Student: An arginine juts from a helix of bacterial 50S ribosomal protein L29 and meets both chains of an antibody Fv. How should I read this interface?

Target: MEFTEDDLREAKRQIDSILHKLRETVKTLESKEHAERYRSQVTLTRRRIKAFEIANRLIEEKRQAVPD

Starting Fv: VH: QVQLVESGGGVVRPGRSLRLSCAASGFTGRVLWENWVRQAPGKGLEWVAFINVKRGTTYYRDSVKGRFTISRDDSKNTLYLQMNSLRTEDTAVYYCARYEVSDDYGSDGDSDKEVWGLGTTVTVSS VL: DIVMTQSPLSLSVTPGEPASISCRSSQSLINDDGGNILDWYLQKPGHSPQLLIYLASERDSGVPDRFSGSGSGTEYTLKISRVEAEDVGVYYCMQSNEISSTFGQGTKLEIK

Predicted complex (target, then binder):
């Protein structure tokens, strides 16, 4: 399946919005007084952040590979 | 490839004290929380104490509260368990466990991990 | 304290066959965010425990996909789709929905 530049730009914008929310979630969870009760959610949220960061890197590589 | 090694175990009489240490070697990330977990001979696992490294907040199982103190020396990346007024029912292998995270956004999926030590044996016997 | 009850306490499995371990809690393990705060550990003979599953169903990094967890509320299950010799050891469920974490009694898995 071929993706347009507009498709890739919109995908990155949506992922950036999700990443912002996930990063704020991790900060909140790690700052809780009883943060140990949320250690599994911290683990899951951090792994999701990494997955979306990988996706963004691949999207950006695809955008930069567009010929002149 | 962090390795946790406990020390300070031994054989003591009831009412005495021991201090356990848990030292980290190898590359370590940012430590979020640490635990002591024990296992009596032939028995299952039992949580003992917890520390939130950032906040310094500590928690204990009821049977050790007031007798045991968990603490940490951040400069040595070393966890401690001070055990006072030891009882025969405190006899166990004691493990330290920690949760580490990495802020390096290029690492593979094993950069955030729970790490356990090898255990140190405490025997309380008259 | 939340009491964790495992079943069976011992399991003997032919290599390549499935295994299933149950864990029941005396109280719900669903936290205020809707998560099931239930972990599974394996302690291989002569080793310290290692995390297998967290949040009832999420595999820890490096855990083979033949391990799967399921359940909610007060009843949870660990399944091994095809048991291998390296899976021998004692399996524990653990809750941390309360500050005072508690483990099940353990289930010893052996190869027959």
């Amino acid at each position: 399946m071929e993706f347009t530049e507009d498709d890739l730009r919109e995908a990155k914008r949506q992922i950036d919005s999700i990443l912002h929310k996930l990063r704020e979630t991790v900060k909140t969870l790690e700052s809780k007084e009883h943060a140990e009760r949320y250690r599994s959610q911290v683990t899951l949220t951090r792994r999701r952040i990494k997955a979306f960061e990988i996706a963004n890197r691949l999207i950006e590589e695809k955008r930069q590979a567009v010929p002149d | 490839q962090v390795q946790l090694v406990e020390s300070g175990g031994g054989v003591v009489r009831p009412g005495r004290s021991l201090r356990l240490s848990c030292a980290a070697s190898g590359f370590t990330g940012r430590v979020l929380w640490e635990n002591w977990v024990r296992q009596a001979p032939g028995k299952g696992l039992e949580w003992v104490a917890f520390i939130n490294v950032k906040r310094g907040t500590t928690y204990y199982r009821d049977s050790v509260k007031g007798r045991f103190t968990i603490s940490r020396d951040d400069s040595k990346n070393t966890l401690y368990l001070q055990m006072n007024s030891l009882r025969t029912e405190d006899t166990a292998v004691y493990y330290c466990a920690r949760y580490e995270v990495s802020d390096d956004y290029g690492s593979d999926g094993d950069s955030d991990k729970e790490v356990w030590g090898l255990g140190t044996t405490v025997t309380v016997s008259s | 304290d939340i009491v964790m009850t495992q079943s069976p306490l011992s399991l003997s499995v032919t290599p390549g066959e499935p295994a299933s371990i149950s864990c029941r809690s005396s109280q719900s393990l669903i936290n205020d965010d809707g998560g099931n705060i239930l972990d599974w550990y394996l302690q291989k003979p002569g080793h310290s425990p290692q995390l297998l599953i967290y949040l009832a169903s999420e595999r820890d990094s490096g855990v083979p996909d033949r391990f799967s967890g399921s359940g909610s509320g007060t009843e949870y299950t660990l399944k091994i789709s095809r048991v291998e010799a390296e899976d021998v050891g004692v399996y524990y469920c653990m809750q941390s929905n309360e500050i005072s974490s508690t483990f099940g009694q353990g289930t010893k898995l052996e190869i027959k």

Tutor: That is Arg39, which touches H:Trp33 and forms a salt bridge with L:Asp39. H: and L: mark the binder's heavy and light chains, target residues have no prefix, and numbering is sequential along each chain. All structures and binding effects here are computed, not measured.

Student: H:Arg55 in CDR-H2 hydrogen-bonds to the Ser31 backbone. What does H:R55S do?

Tutor: It is predicted to be harmful. Serine cannot be placed reliably, but is probably too short to reach that backbone.

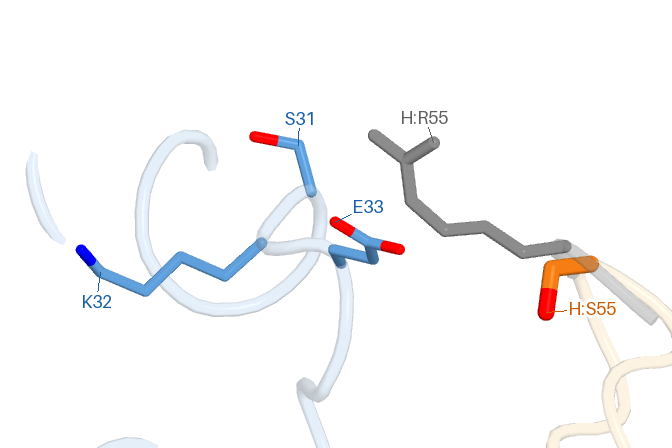
H:R55S near Ser31, Lys32 and Glu33, with the old side chain gray, the new one orange and target residues blue. In every panel, a dashed line is a polar contact in that particular model; the text follows the consensus of the predictions, so the two can differ.

Student: In CDR-H3, H:Val101 and H:Asp112 rest against Arg46, while L:Ser61 in CDR-L2 grazes Arg47. What about H:V101P+H:D112S+L:S61G?

Tutor: The variant ties in silico. Both heavy-chain positions lose steady contact, and the glycine still grazes Arg47. H:Tyr99 gains packing and a hydrogen bond to the Arg39 backbone, perhaps compensating.

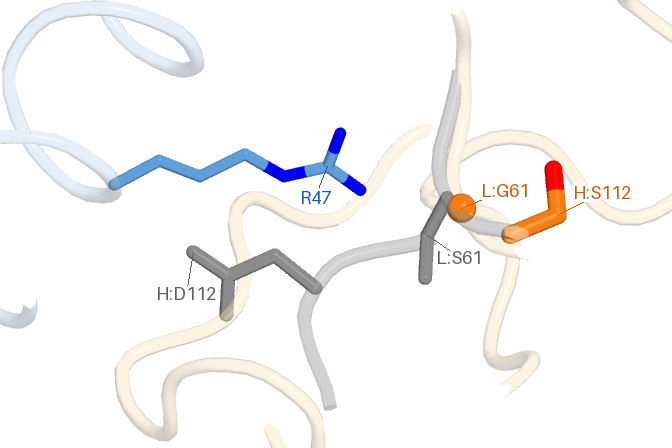
H:D112S and L:S61G with Arg47, the old binder overlaid on the new pose.

Student: And H:V101L alone, at that same Arg46 contact?

Tutor: It is predicted to be harmless, but ties are not kept. Leucine retains the packing. A new backbone hydrogen bond to Lys50 may offset lost contacts, including H:Asp103's salt bridge with Arg46.

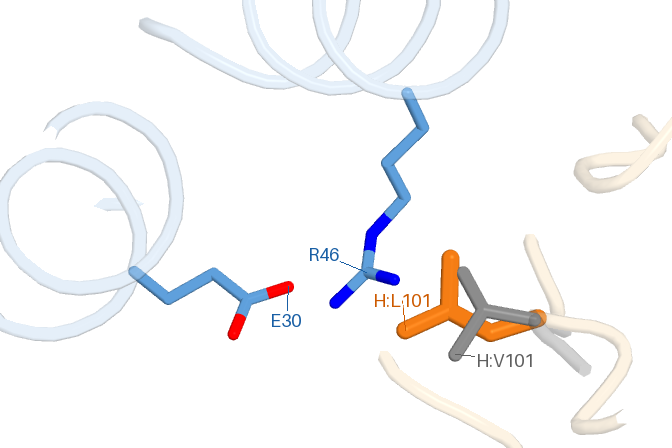
H:V101L with Glu30 and Arg46.

Student: L:Gly35 in CDR-L1 has no stable contact. How does L:G35Y fare?

Tutor: It outperforms the start in silico and becomes the baseline. Tyrosine lies against Gln41 and Leu44, probably covering helix surface that glycine leaves bare. CDR-H3 also gains hydrogen bonds to Arg46.

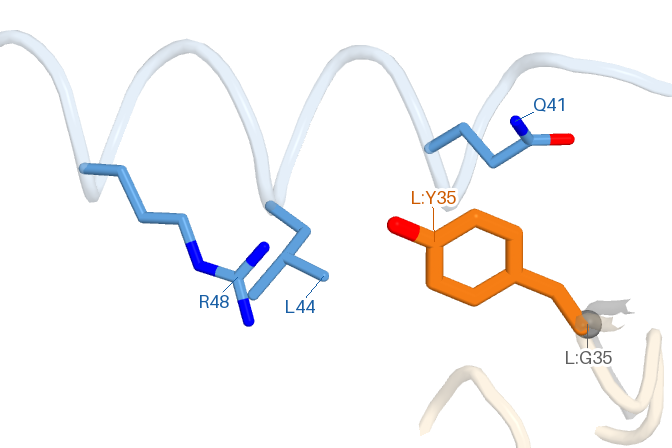
L:G35Y with Gln41, Leu44 and Arg48.

Student: Framework residue L:Tyr54 touches Ser40, Thr43, Leu44 and Arg47, hydrogen-bonding to the last. What follows from L:Y54L?

Tutor: No predicted change, so tyrosine stays. Leucine keeps only Ser40 and Thr43, suggesting that the ring's longer reach is dispensable.

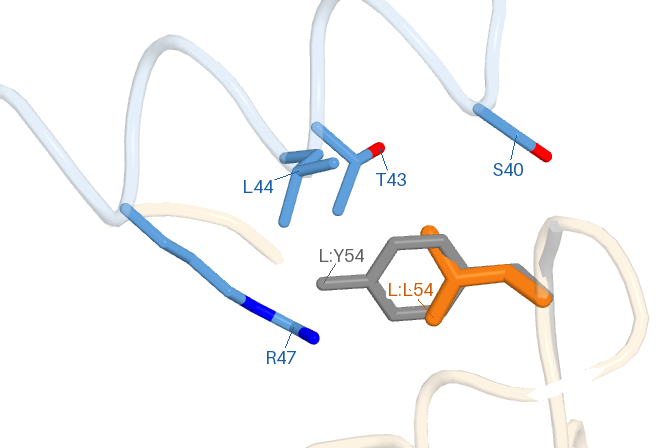
L:Y54L with Ser40, Thr43, Leu44 and Arg47.

Student: L:Ile37 in CDR-L1 just brushes Arg37 and Gln41. What about L:I37W?

Tutor: It is level by the score. Tryptophan settles against Arg39 and Ser40, but the heavy chain loses packing at Val42, Thr43 and Arg46, possibly cancelling any benefit.

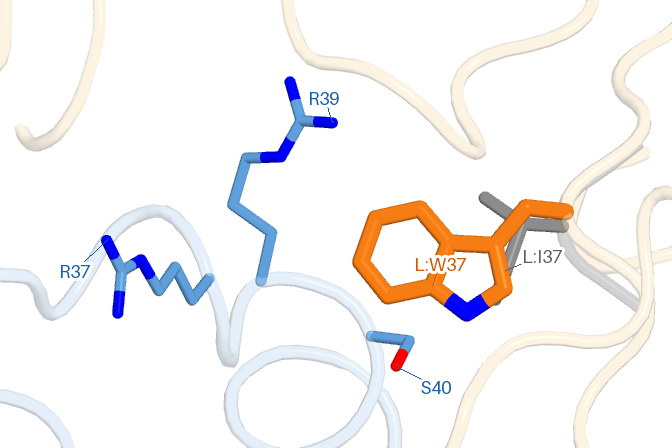
L:I37W with Arg37, Arg39 and Ser40, the old binder overlaid on the new pose.

Student: Nearby, L:Asp33 hydrogen-bonds to Gln41. Does L:D33W matter?

Tutor: It is expected neither to help nor to hurt. The ring spreads over Thr25, Leu29, Tyr38 and Gln41, while H:Asp112 loses a salt bridge with Arg46. That may be an even trade.

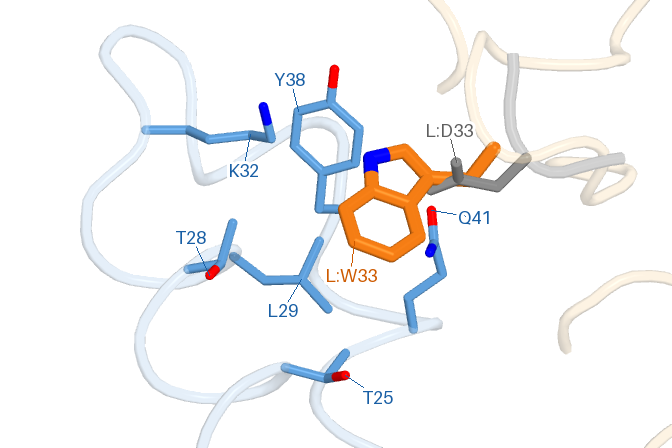
L:D33W with Thr25, Leu29, Tyr38 and Gln41.

Student: H:Arg30 in CDR-H1 pairs with Glu30 but sits near the similarly charged Arg46. How does H:R30N compare?

Tutor: It is neutral in silico. Asparagine makes no lasting contact, so an attraction and a repulsion probably disappear together.

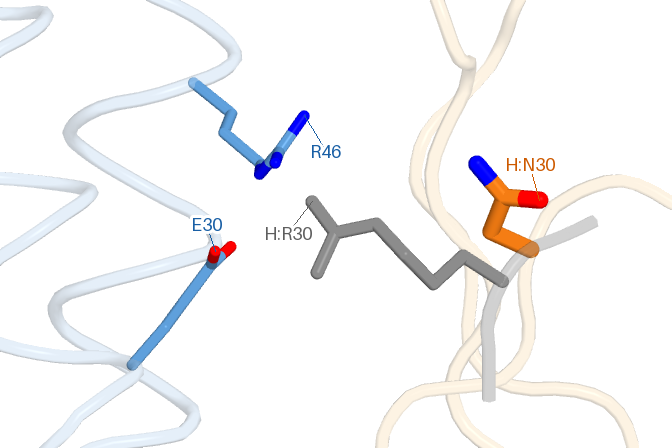
H:R30N with Glu30 and Arg46.

Student: In the same loop, H:Trp33 lies against Ala35, Arg39 and Val42. What does H:W33F bring?

Tutor: A predicted gain, which joins the baseline. Phenylalanine touches Ala35, Glu36 and Arg39, and H:Tyr99 gains a hydrogen bond to the Arg39 backbone. The smaller ring may fit this stretch of helix more comfortably.

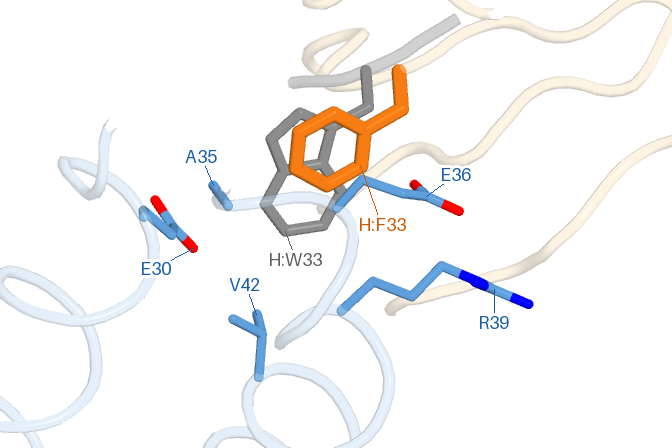
H:W33F with Ala35, Glu36, Arg39 and Val42.

Student: In CDR-H3, H:Tyr105 touches Ile49 and Glu53, H:Gly109 has no steady partner, and H:Asp112 packs and pairs with Arg46. What about H:Y105D+H:G109D+H:D112A?

Tutor: This variant is superior by the score, and all three substitutions carry forward. H:Ala112 meets Thr43, and its backbone hydrogen-bonds to Arg47. H:Asp109 finds no stable partner, and H:Asp105 sits near the like charge of Glu53, which hardly explains a gain. Extra negative charge may suit this basic region, but no single substitution can take the credit.

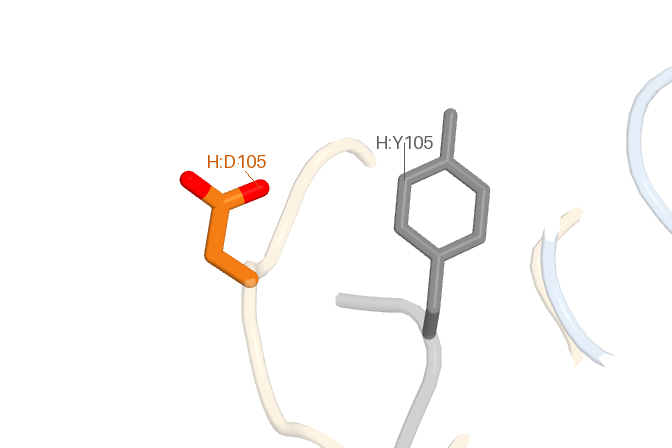
H:Y105D, with the old binder overlaid on the new pose.

Student: L:Met94 in CDR-L3 only skims Arg39. What happens with L:M94Q?

Tutor: The prediction hardly moves. Glutamine has no persistent contact, so this position probably contributes little.

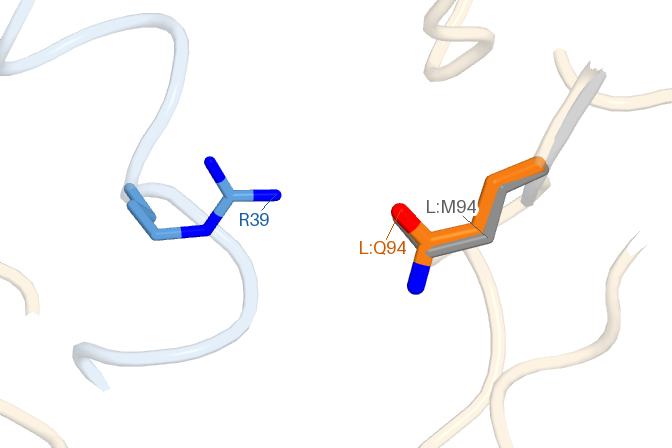
L:M94Q with Arg39.

Student: H:Tyr99 packs against Arg39 and hydrogen-bonds to its backbone and to Thr43. H:Asp110 pairs with Arg47, and L:Ile99 in CDR-L3 touches Arg37. How does H:Y99G+H:D110Q+L:I99W do?

Tutor: It is a large predicted loss. Glycine loses the tyrosine's contacts, glutamine trades the salt bridge for packing on Ile49, and tryptophan packs and hydrogen-bonds with His34. H:Phe33 also loses Ala35 and Glu36. Removing the tyrosine is a plausible cause, though this variant does not isolate it.

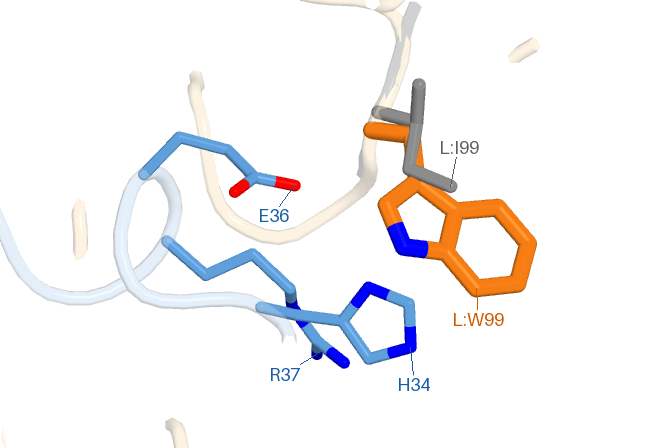
L:I99W with His34, Glu36 and Arg37.

Student: The baseline's H:Phe33 contacts Ala35, Glu36 and Arg39. What about H:F33E?

Tutor: It underperforms in silico. Glutamate forms a salt bridge with Arg39 and still touches Glu36, but loses Ala35. The charge pair probably cannot repay losing the ring and placing an acid beside Glu36.

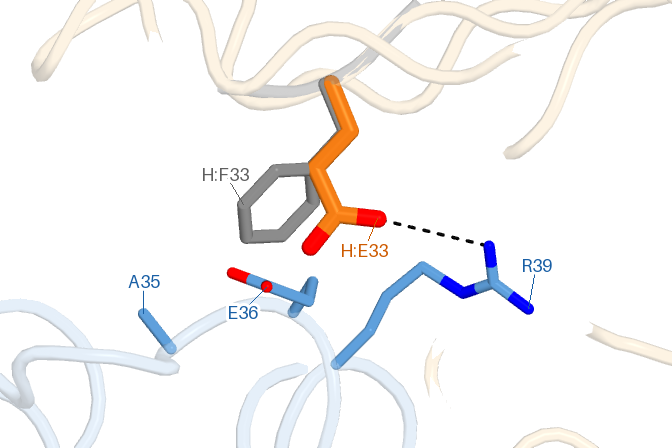
H:F33E with Ala35, Glu36 and Arg39.

Student: H:Gly106 in CDR-H3 scarcely reaches Arg57. And H:G106V?

Tutor: It matches the baseline by the score. The valine backbone hydrogen-bonds to Lys50 and H:Asp105 no longer sits by Glu53, but H:Asp110 loses its salt bridge with Arg47. These shifts may balance.

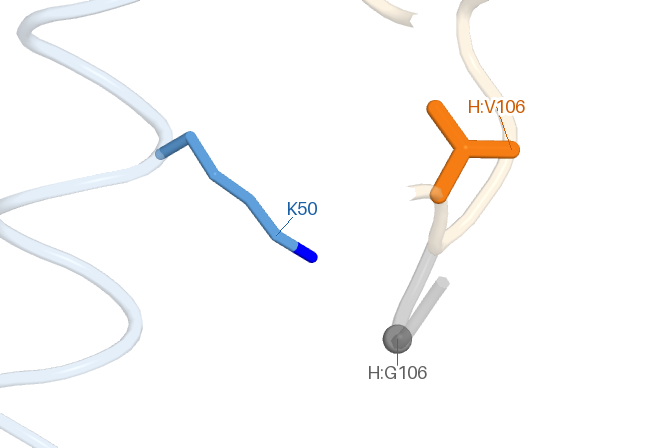
H:G106V with Lys50, the old binder overlaid on the new pose.

Student: Returning to L:Asp33 and its hydrogen bond with Gln41, what does L:D33Q do?

Tutor: It is predicted to be harmless, without earning a place. Glutamine keeps the bond and adds packing against Tyr38. Aspartate, tryptophan and glutamine fare alike, suggesting a tolerant position.

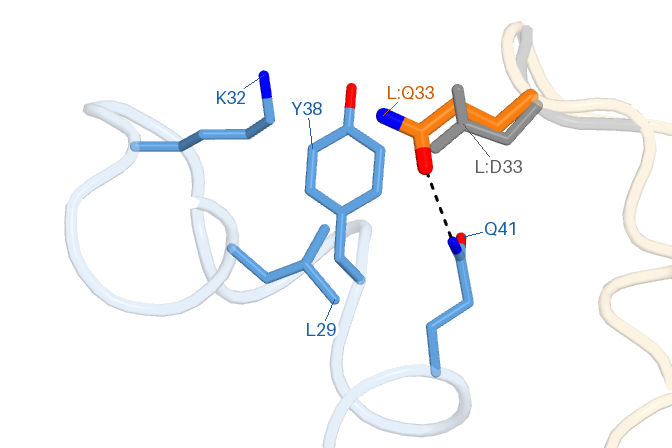
L:D33Q with Leu29, Lys32, Tyr38 and Gln41.

Student: Which design ranks highest overall?

Tutor: The one carrying L:G35Y+H:W33F+H:Y105D+H:G109D+H:D112A. It is far superior to the start by the score, and its interface is predicted with moderate confidence.

Final Fv: VH: QVQLVESGGGVVRPGRSLRLSCAASGFTGRVLFENWVRQAPGKGLEWVAFINVKRGTTYYRDSVKGRFTISRDDSKNTLYLQMNSLRTEDTAVYYCARYEVSDDDGSDDDSAKEVWGLGTTVTVSS VL: DIVMTQSPLSLSVTPGEPASISCRSSQSLINDDGYNILDWYLQKPGHSPQLLIYLASERDSGVPDRFSGSGSGTEYTLKISRVEAEDVGVYYCMQSNEISSTFGQGTKLEIK

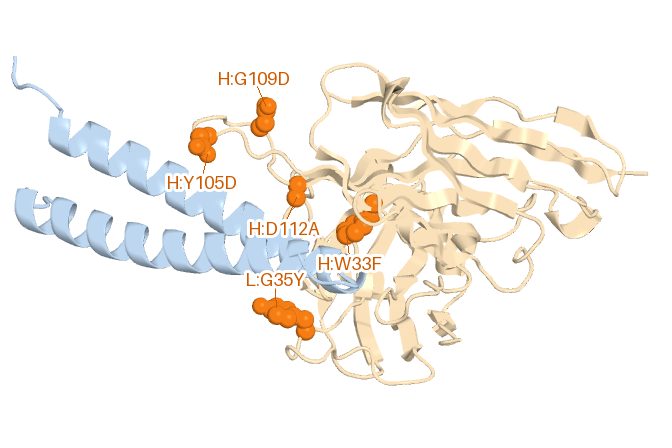
The final complex, with the target pale blue, the binder pale orange and side chains that differ from the start as orange spheres.

Student: So what does this target want from a binder?

Tutor: The predictions favor aromatic rings against its helical surface: phenylalanine at H:33 beside Ala35 and Arg39, tyrosine at L:35 over Gln41, and probably tyrosine at H:99, hydrogen-bonding to Thr43 and the Arg39 backbone. They also favor a long hydrogen-bond donor, arginine, at H:55 to reach the Ser31 backbone.

Around these, acidic side chains meet the target's arginines: L:Asp39 and H:Glu114 at Arg39, H:Asp103 at Arg46, and H:Asp110 and L:Asp60 at Arg47. A more acidic CDR-H3 with alanine at H:112 is favored as a package.

Serine at H:55, glutamate at H:33 and the combination that strips H:Tyr99 are expected to hurt. Extra bulk at L:33 or L:37 brings no predicted advantage, so weigh each new contact against those lost elsewhere.